Biochemist: The target is the competence/damage-inducible domain protein CinA from Mobiluncus mulieris, and the binder is a nanobody. The chemical problem is a mixed surface. A run of serines and a proline offers mostly polar, uncharged groups, greasy side chains sit close by on a helix, and basic residues stand among them. A binder has to satisfy all three at once. Here are the sequences, which may cover only one domain of the target; numbering simply counts along each chain, not by an antibody scheme.

Target: MNSTTPKPDEPNLGEAMDSPQLVATLLAQLARRGWKLAGAESLTGGMITSTIVDVPGASEVLLGGVVTYTDAIKNQVLGVSETLLETYTAYSGECALAMAAGARKLFGAEIAFAATGVAGPGSDQGFNPGIGFVACVSPSSSRIRSLRLPADWERGRIREAFTRAALDLIHEVLATDTGRNPVLGLPR

Starting nanobody: QVQLVESGGGLVQAGDSLRVSCAGSGFPFGLFAMGWFRQAPGKEREFVASIDFDGSTYYADSVRGRFTISRDNAESMMYLQMNSLKPEDTAVYYCAADLTGTKIATRPSDYDYWGQGTQVTVSS

Here is the predicted structure of the unmutated complex.
Amino acid sequence: MNSTTPKPDEPNLGEAMDSPQLVATLLAQLARRGWKLAGAESLTGGMITSTIVDVPGASEVLLGGVVTYTDAIKNQVLGVSETLLETYTAYSGECALAMAAGARKLFGAEIAFAATGVAGPGSDQGFNPGIGFVACVSPSSSRIRSLRLPADWERGRIREAFTRAALDLIHEVLATDTGRNPVLGLPR
Amino acid sequence: QVQLVESGGGLVQAGDSLRVSCAGSGFPFGLFAMGWFRQAPGKEREFVASIDFDGSTYYADSVRGRFTISRDNAESMMYLQMNSLKPEDTAVYYCAADLTGTKIATRPSDYDYWGQGTQVTVSS
């Protein structure tokens, strides 16, 4: 009775880790760089931030997070433009990217994450549950990842999958970002 | 990977025209505000011009009427046409991108990513 299937080989060391191990790795990498982390959450409702906080050492790295659940609050708190939200909706890569960029500026972090999508159980604005995006913005890169999860997953499972996807994306950004001097030619 | 690459700088005489360009990649160029800033030796970086995603333009008083900002979203390019150049326009010119889409983004703190700059030198 073996319910566990070995995962296929993945391209880096963090791919086989459970979420606490992944977070511990991210925190160590960020601390080595002297980088601070922040985030903006919608459907995940604070779960990404909470998952990071669960790991000892988070206070040295994580500046904070915001839950911007409505379009109006995405605009007011993060500066996500009203025209962007009208054009693409909150359930877009463009919105996820703008949320991450907004969080980065709001908290003064080097790197920020975001998640937005439909948790269900019902559809919203014509999008099925499990559809959405995660984003990560760092000094030299920005990345978006789309999610298309089974629409019949429970709301909590969808939110957990987005949370894991956000953590994976941060890890991928850290593996590739060269890190620019934060004082390069620009007063901060 | 977000990249902003300026080009077209050089040495010109007062009264001449020059066009500098910025090529953007790694972000949805046409949806975001773009800007030009400049920094002369020993001075702080200052706003020159910005262009919103809808094409609306804004200019610092010192360049209004002489400089024209434009964009080509299909080619992911931004331009600054600089006419009637003065020695006071001598600076490194930087392009910048605001990924949140802030309307009227005139402060350096409004911008998320910056190019390396291109030198413009105006001799008298």
């Amino acid at each position: 009775m073996n319910s566990t299937t070995p995962k296929p080989d993945e391209p880096n060391l963090g791919e086989a880790m459970d979420s606490p191990q992944l977070v511990a790795t991210l925190l160590a990498q960020l601390a080595r760089r002297g980088w601070k982390l922040a985030g903006a959450e919608s459907l995940t409702g604070g779960m990404i931030t909470s998952t990071i906080v669960d790991v000892p050492g988070a206070s040295e790295v994580l500046l904070g997070g915001v839950v911007t659940y409505t379009d109006a609050i995405k605009n007011q708190v993060l500066g996500v433009s009203e025209t962007l939200l009208e054009t693409y909706t909150a359930y877009s890569g463009e919105c996820a990217l703008a949320m991450a960029a907004g969080a980065r500026k709001l908290f003064g972090a080097e790197i920020a994450f975001a998640a937005t999508g439909v948790a269900g159980p019902g559809s919203d604005q014509g999008f099925n549950p499990g559809i959405g995006f995660v984003a990560c913005v760092s000094p030299s890169s920005s990345r978006i990842r789309s999610l298309r999860l089974p629409a019949d997953w429970e709301r909590g499972r969808i939110r957990e999958a987005f949370t894991r996807a956000a953590l994976d994306l941060i890890h991928e950004v850290l593996a590739t970002d060269t890190g620019r001097n934060p004082v390069l030619g620009l007063p901060r | 990977q977000v990249q902003l690459v300026e080009s077209g700088g050089g040495l010109v005489q007062a009264g001449d025209s020059l066009r500098v360009s910025c090529a953007g990649s790694g972000f949805p160029f046409g949806l975001f505000a773009m800007g030009w800033f400049r920094q002369a030796p020993g001075k702080e970086r200052e706003f020159v011009a910005s262009i919103d995603f809808d094409g609306s333009t804004y200019y610092a008083d010192s360049v209004r009427g002489r400089f024209t900002i434009s964009r080509d979203n299909a080619e992911s390019m931004m331009y600054l046409q600089m006419n009637s150049l003065k020695p006071e326009d001598t600076a490194v010119y930087y392009c910048a991108a605001d990924l949140t889409g802030t309307k009227i983004a005139t402060r350096p703190s409004d911008y998320d990513y910056w190019g390396q700059g291109t030198q413009v030198t105006v001799s008298s």

Structural biologist: One caution first: the structures and the binding outcomes we discuss all come from a structure prediction model, and none is a laboratory measurement. In the starting complex, the third binder loop, CDR3, does much of the work. Its D98 and D112 form salt bridges with target K105, L99 rests against target L97, and Y113 reaches the serine-rich strand and loop. CDR1 and CDR2 cover target helix residues such as L84, Y88 and T83.

Biochemist: Start with T100 in CDR3. Its backbone pairs with the backbone of target S81, and the residue also contacts A101 and hydrogen-bonds to K105. Is binding gained or reduced with T100→P?

Structural biologist: Reduced, according to the prediction, so the baseline remains the starting design. The model can't place P100 with any confidence, so its contacts are unknown. One likely reason is that proline has no side-chain hydroxyl and can't replace threonine's polar character.

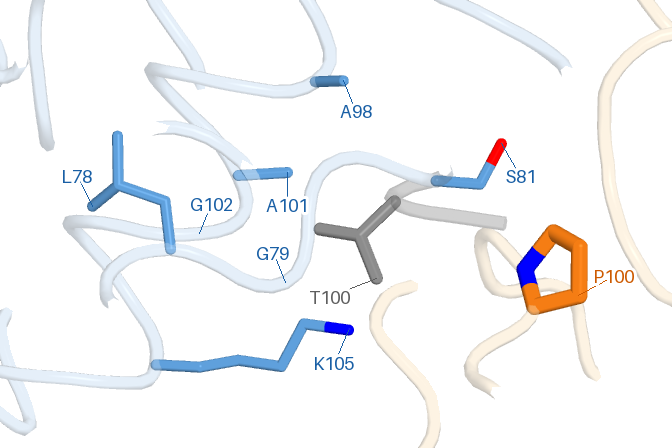
T100→P laid onto the earlier design's pose, with target residues L78, G79, S81, A98, A101, G102 and K105; the old side chain is gray, the new one orange and the target's residues blue. Each close-up shows one of several predicted models, with close polar atoms joined by dashes; the text follows the consensus of the predictions, so the two can differ.

Biochemist: Next is Y113, near the end of CDR3. It lies against target V137, P139 and S140, and its side chain hydrogen-bonds to the backbone of S138 and S141. How would you describe the impact of Y113→N on binding?

Structural biologist: Negative, most likely; the mutant is predicted to be weaker, and the baseline is unchanged. N113 has no reliable position in the model. Asparagine is polar but much smaller and has no aromatic ring, so it probably can't cover the same surface.

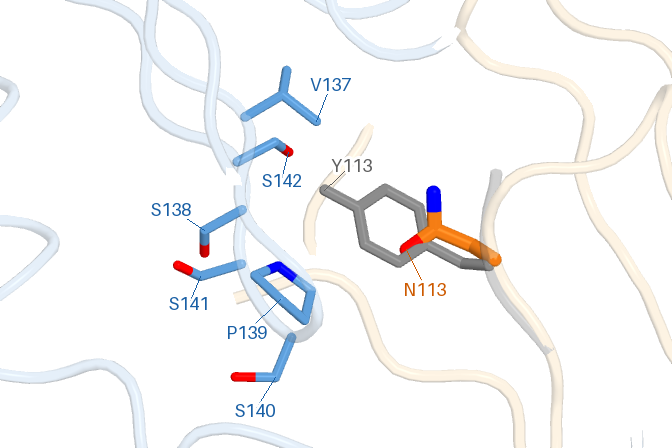
Y113→N laid onto the earlier design's pose, with target residues V137, S138, P139, S140, S141 and S142.

Biochemist: Now CDR2, where F53 rests on target T83. If we swap in the F53→L variant, does the binder hold onto the target any differently?

Structural biologist: Yes, it is predicted to hold on better, and F53→L joins the baseline. L53 still touches T83 and now reaches L84 too, while L99 in CDR3 picks up A101. Leucine is smaller than phenylalanine and still greasy, which may suit this part of the helix better.

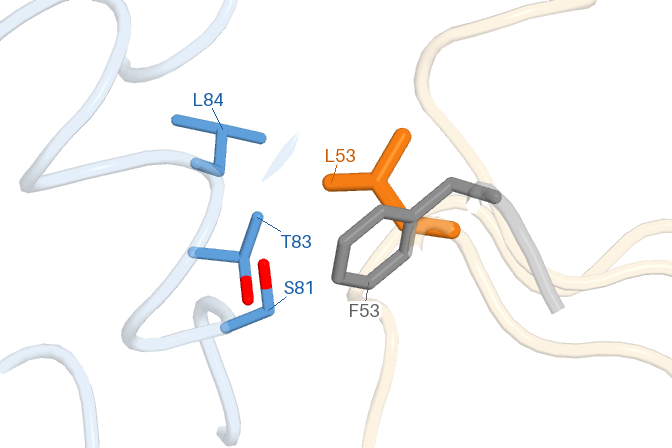
F53→L, with target residues S81, T83 and L84.

Biochemist: In CDR1, L31 sits against target Y88 and E94. Which direction does the affinity for the target move with L31→I?

Structural biologist: Upward, by prediction, so the baseline now carries L31→I as well as F53→L. I31 touches the same two residues, so its own contacts don't explain the gain. Elsewhere, binder Q1 gains a hydrogen bond to the backbone of target T176, which may contribute.

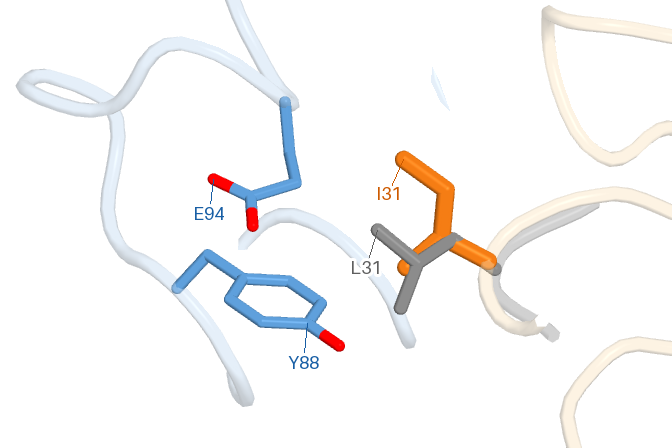
L31→I, with target residues Y88 and E94.

Biochemist: Back to T100, which still pairs with S81 through its backbone, touches A101 and hydrogen-bonds to K105. Is binding gained or reduced with T100→Y?

Structural biologist: Reduced, and by a large margin in the prediction; the baseline stays put. Y100 isn't placed reliably. Tyrosine does have a hydroxyl, but it is far bulkier than threonine, so size is the likelier problem here.

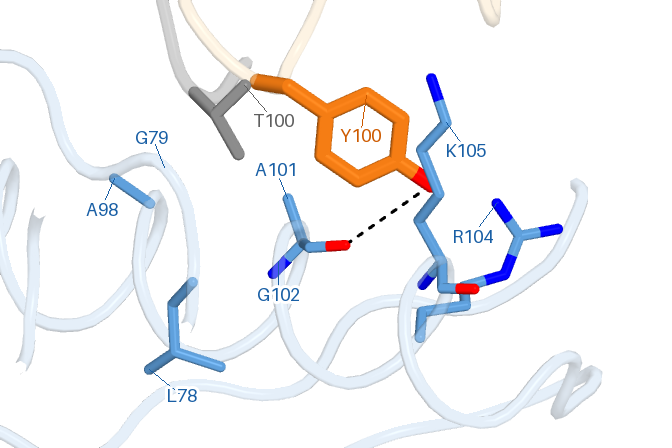
T100→Y, with target residues L78, G79, A98, A101, G102, R104 and K105.

Biochemist: P28 in CDR1 leans on target L97. How would you describe the impact of P28→I on binding?

Structural biologist: Negligible, most likely: the mutant is predicted to bind about as well as the baseline, which is kept as it was. I28 makes no lasting contact with the target. That suggests the touch between P28 and L97 adds little by itself.

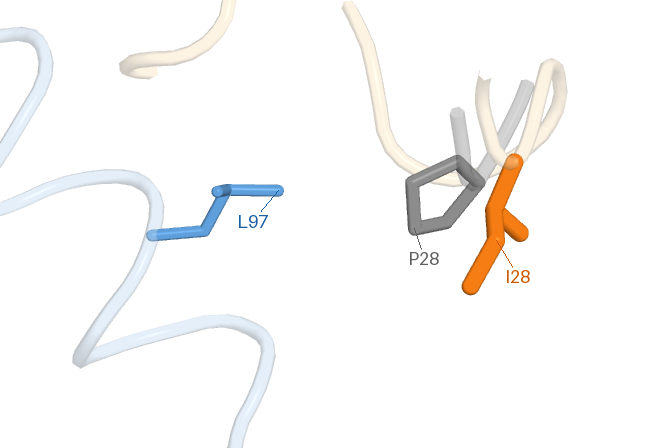
P28→I, with target residue L97.

Biochemist: Return to Y113. In the current baseline its side chain hydrogen-bonds to the backbone of S138 and S141, and it lies against P139 and S140. If we swap in the Y113→E variant, does the binder hold onto the target any differently?

Structural biologist: Yes, it loses hold, and the predicted drop is large. The baseline is unchanged. E113 hydrogen-bonds to target S142, but the whole binding pose shifts. Q1 loses its contacts with S140 and T176, while V2 moves onto S142 and P28 onto Y88 and E94. A charged side chain with no ring is probably a poor stand-in for tyrosine on this neutral surface.

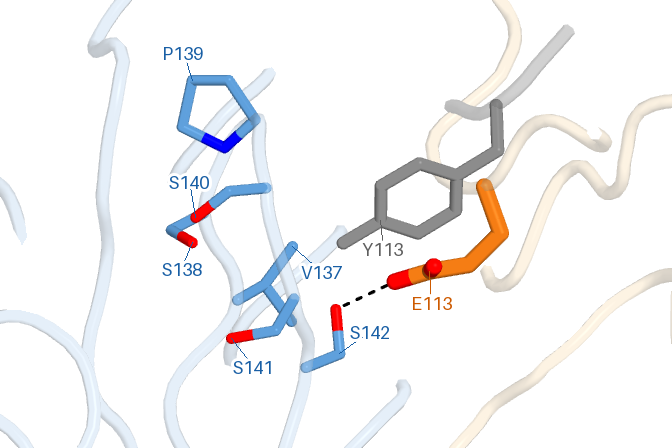
Y113→E, with target residues V137, S138, P139, S140, S141 and S142.

Biochemist: Same position, same tyrosine contacts, but a small side chain that keeps a hydroxyl. Which direction does the affinity for the target move with Y113→T?

Structural biologist: Downward, and far so in the prediction; the baseline stands. The model gives T113 no dependable position. Threonine has the hydroxyl but not the ring, so a hydroxyl alone is probably not enough here.

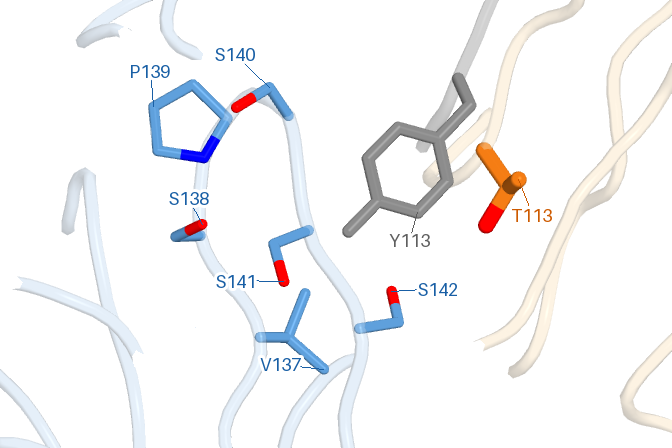
Y113→T, with target residues V137, S138, P139, S140, S141 and S142.

Biochemist: L99 in CDR3 now touches target L97, A101 and V137, all nonpolar. Is binding gained or reduced with L99→R?

Structural biologist: Reduced, with a large predicted loss, and the baseline doesn't change. R99 can't be placed with confidence. The likely reason is charge: arginine brings a positive group to a spot where leucine meets only greasy neighbors.

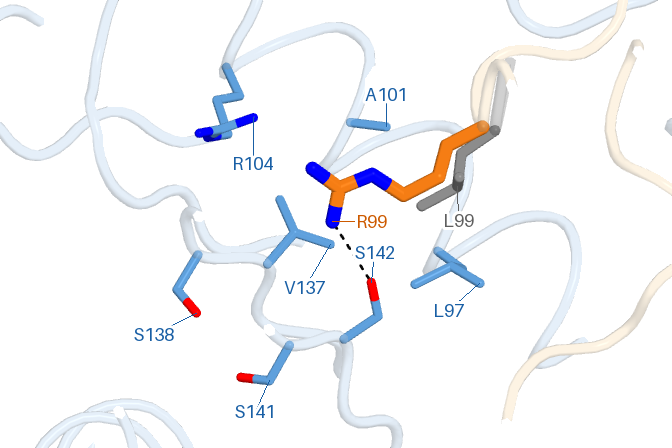
L99→R, with target residues L97, A101, R104, V137, S138, S141 and S142.

Biochemist: D112, also in CDR3, lies along target K105 and forms a salt bridge with it. How would you describe the impact of D112→K on binding?

Structural biologist: Negative, most likely, and strongly so in the prediction. The baseline is retained. K112 has no trustworthy position, but the charge argument is simple: the replacement puts a positive side chain where a negative one was paired with a lysine, so attraction probably gives way to repulsion.

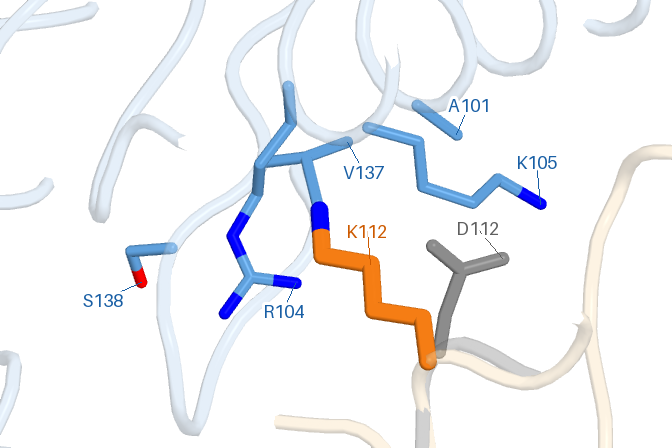
D112→K laid onto the earlier design's pose, with target residues A101, R104, K105, V137 and S138.

Biochemist: D54 in CDR2 sits beside L53 but has no steady contact with the target. If we swap in the D54→K variant, does the binder hold onto the target any differently?

Structural biologist: Yes, it is predicted to hold on better, so the baseline now has L31→I, F53→L and D54→K. K54 lies against target T83. There are trades elsewhere: T100 gains G79 but loses its hydrogen bond to K105, L53 lets go of L84, and R45 lets go of P187. Lysine's longer side chain probably helps it reach a surface that aspartate didn't.

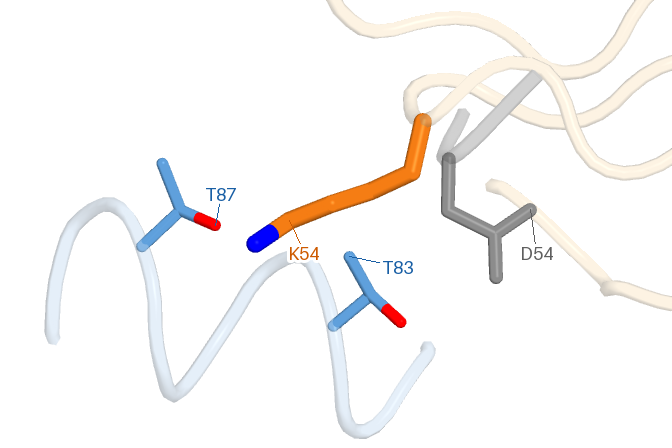
D54→K, with target residues T83 and T87.

Biochemist: P28 again, still resting on target L97 in this new baseline. Which direction does the affinity for the target move with P28→L?

Structural biologist: Downward, and by a lot in the prediction; the baseline is kept. L28 makes only a faint contact with I144, while L53 regains L84. The contacts don't explain so large a drop. I28 also lost L97, on an earlier baseline, at no predicted cost.

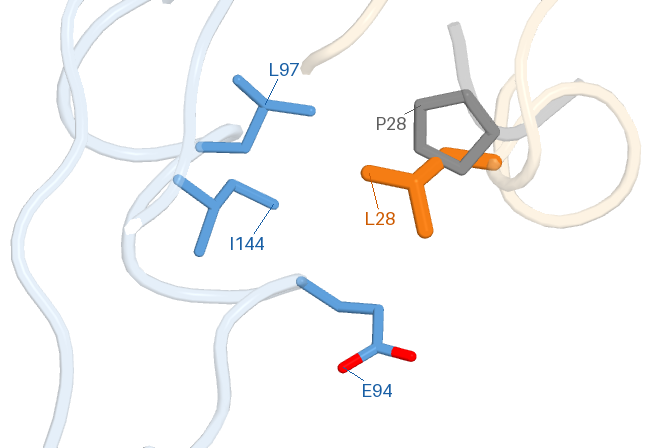
P28→L, with target residues E94, L97 and I144.

Biochemist: G101 in CDR3 has only a marginal contact with target S81. Is binding gained or reduced with G101→M?

Structural biologist: Reduced, with a large predicted loss, so the baseline is unchanged. M101 itself makes more contacts, touching S81, T83 and L84, and T100 regains its hydrogen bond to K105. But L53 loses T83, T100 loses G79, and D112 loses a salt bridge with R104. The bulk of methionine probably disturbs neighbors that were already well placed.

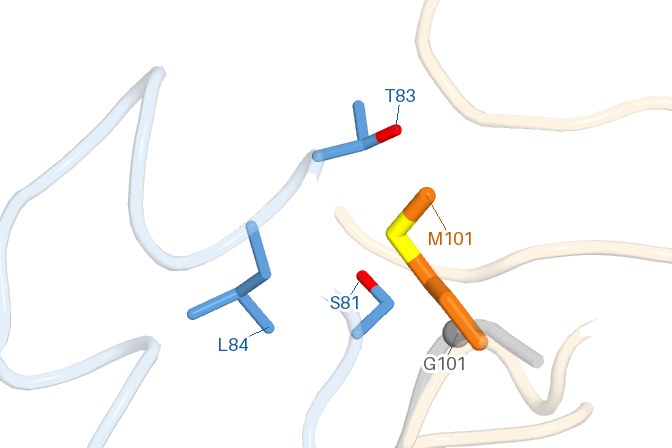
G101→M, with target residues S81, T83 and L84.

Biochemist: Y113 once more, with its side-chain hydrogen bonds to the backbone of S138 and S141 and its contacts with P139 and S140. This time the ring stays and only the hydroxyl goes. How would you describe the impact of Y113→F on binding?

Structural biologist: Negative, most likely; the mutant is predicted to be weaker, and the baseline holds. F113 touches S142 instead, and the pose shifts. V2 loses its backbone pairing with S140 and its contact with S141, while F27 moves onto E94, L97 and I144. Phenylalanine can't make the hydrogen bonds of tyrosine's hydroxyl, which probably matters against this polar stretch.

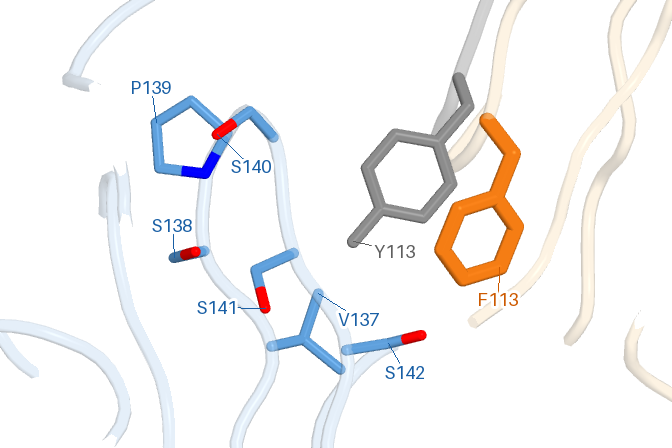
Y113→F, with target residues V137, S138, P139, S140, S141 and S142.

Biochemist: Back to G101 and its slight contact with S81. If we swap in the G101→Y variant, does the binder hold onto the target any differently?

Structural biologist: Yes, it loses hold, by a wide predicted margin, and the baseline stays. Y101 only grazes G79. T100 gains a hydrogen bond to K105 but loses its backbone pairing with S81, and L99 loses L97. As with methionine, a large side chain in place of glycine is the likely cause.

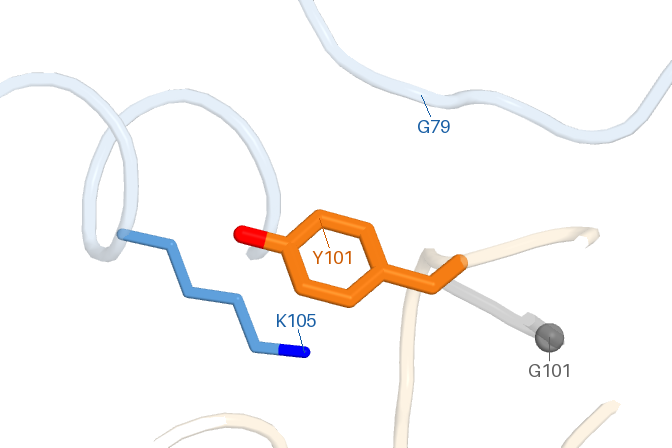
G101→Y, with the old binder laid onto the new pose and target residues G79 and K105.

Biochemist: Its neighbor T102 makes light contact with target G79 and S81. Which direction does the affinity for the target move with T102→Y?

Structural biologist: Downward, by prediction, and the baseline is unchanged. Y102 makes the same light contacts, so the larger side chain earns nothing new there. Y113 does lose its contact with P139, but that is thin evidence, and the contacts don't fully account for the result.

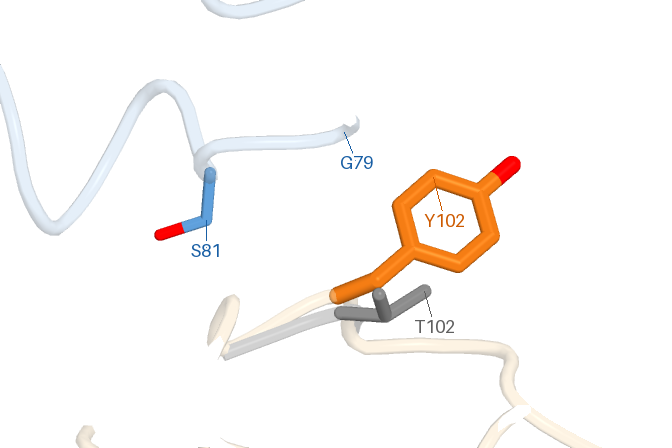
T102→Y, with target residues G79 and S81.

Biochemist: F32 in CDR1 touched target L84 in the starting design and now rests on L97. Is binding gained or reduced with F32→A?

Structural biologist: Gained, according to the prediction, so F32→A joins L31→I, F53→L and D54→K in the baseline. A32 has no steady contact with the target. Y113 gains a hydrogen bond to S142 but loses S140, and D112 loses its salt bridge with R104. That mixed exchange doesn't clearly explain the gain; it suggests only that the aromatic ring at position 32 isn't needed.

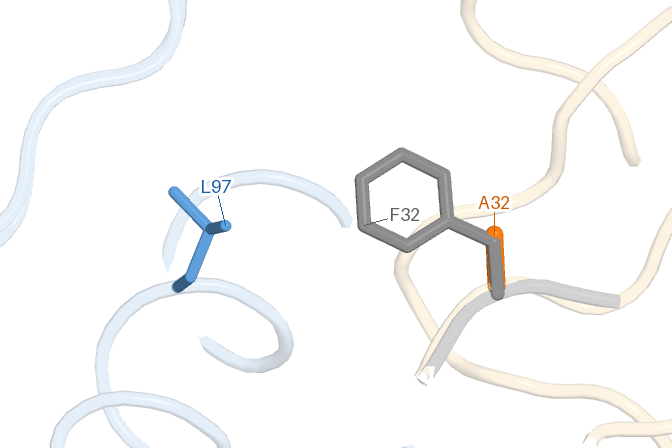
F32→A, with target residue L97.

Biochemist: T100 now touches G79 and A101 and keeps its backbone pairing with S81, but no longer bonds to K105. On this changed baseline, how would you describe the impact of T100→Y on binding?

Structural biologist: Negative, most likely, with a large predicted loss once more, and the baseline stands. Y100 again has no reliable position. The same replacement fails on both backgrounds, which fits the idea that tyrosine is too big for this spot.

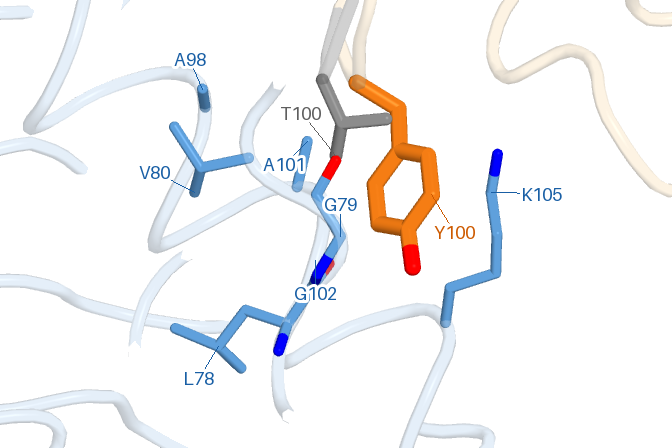
T100→Y, with target residues L78, G79, V80, A98, A101, G102 and K105.

Biochemist: So which design is the overall best?

Structural biologist: The baseline as it now stands, with L31→I, F32→A, F53→L and D54→K. It is predicted to bind far better than the starting nanobody, and the model is confident in its interface. Whether it really binds is unknown.

Best design: QVQLVESGGGLVQAGDSLRVSCAGSGFPFGIAAMGWFRQAPGKEREFVASIDLKGSTYYADSVRGRFTISRDNAESMMYLQMNSLKPEDTAVYYCAADLTGTKIATRPSDYDYWGQGTQVTVSS

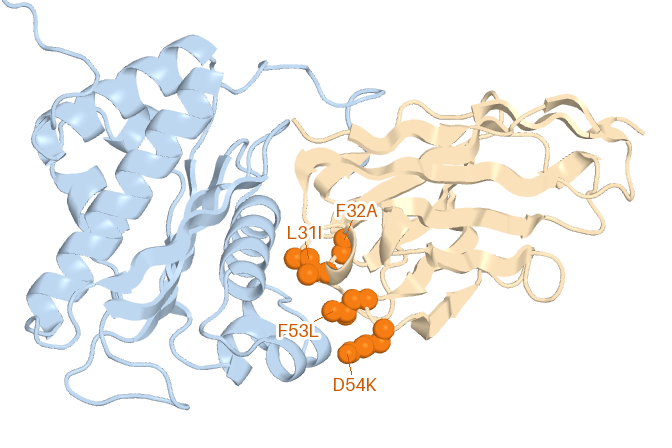
The whole final complex, with the target pale blue, the binder pale orange and the side chains that differ from the start, at positions 31, 32, 53 and 54, as orange spheres.

Biochemist: What does this target want from a binder, then?

Structural biologist: The predictions favor a CDR3 that is kept largely intact. Position 113 wants tyrosine, with both its ring and its hydroxyl, facing target S138 to S142. Phenylalanine keeps only the ring and threonine only the hydroxyl; asparagine and glutamate have neither, and all four are predicted to be worse. Position 112 wants a negative charge for K105, and lysine there is strongly disfavored. D98 also pairs with K105, but no replacement tests it. Position 99 wants a greasy side chain against L97, A101 and V137, not a positive charge.

Biochemist: And the tight spots in that loop?

Structural biologist: Position 100 favors a small, polar threonine beside G79, S81 and A101; proline and tyrosine both lose. Position 101 favors glycine, since methionine and tyrosine both cost a lot, even though methionine gains contacts of its own. Tyrosine at 102 also loses, so bulk along this stretch is best avoided.

Biochemist: What about the other two loops?

Structural biologist: They have more room for improvement. In CDR2, a medium-sized greasy leucine at 53 and a long lysine at 54 both suit the surface around T83. In CDR1, isoleucine at 31 is favored against Y88 and E94, and alanine at 32 does better than phenylalanine, though the contacts explain neither gain well. Position 28 is less clear: isoleucine is neutral and leucine is much worse, but on different baselines, so proline is the safer choice. The broader lesson is to protect the charge pairs and the tyrosine, keep bulk out of the tight part of CDR3, and not assume that more contacts at one residue mean stronger predicted binding.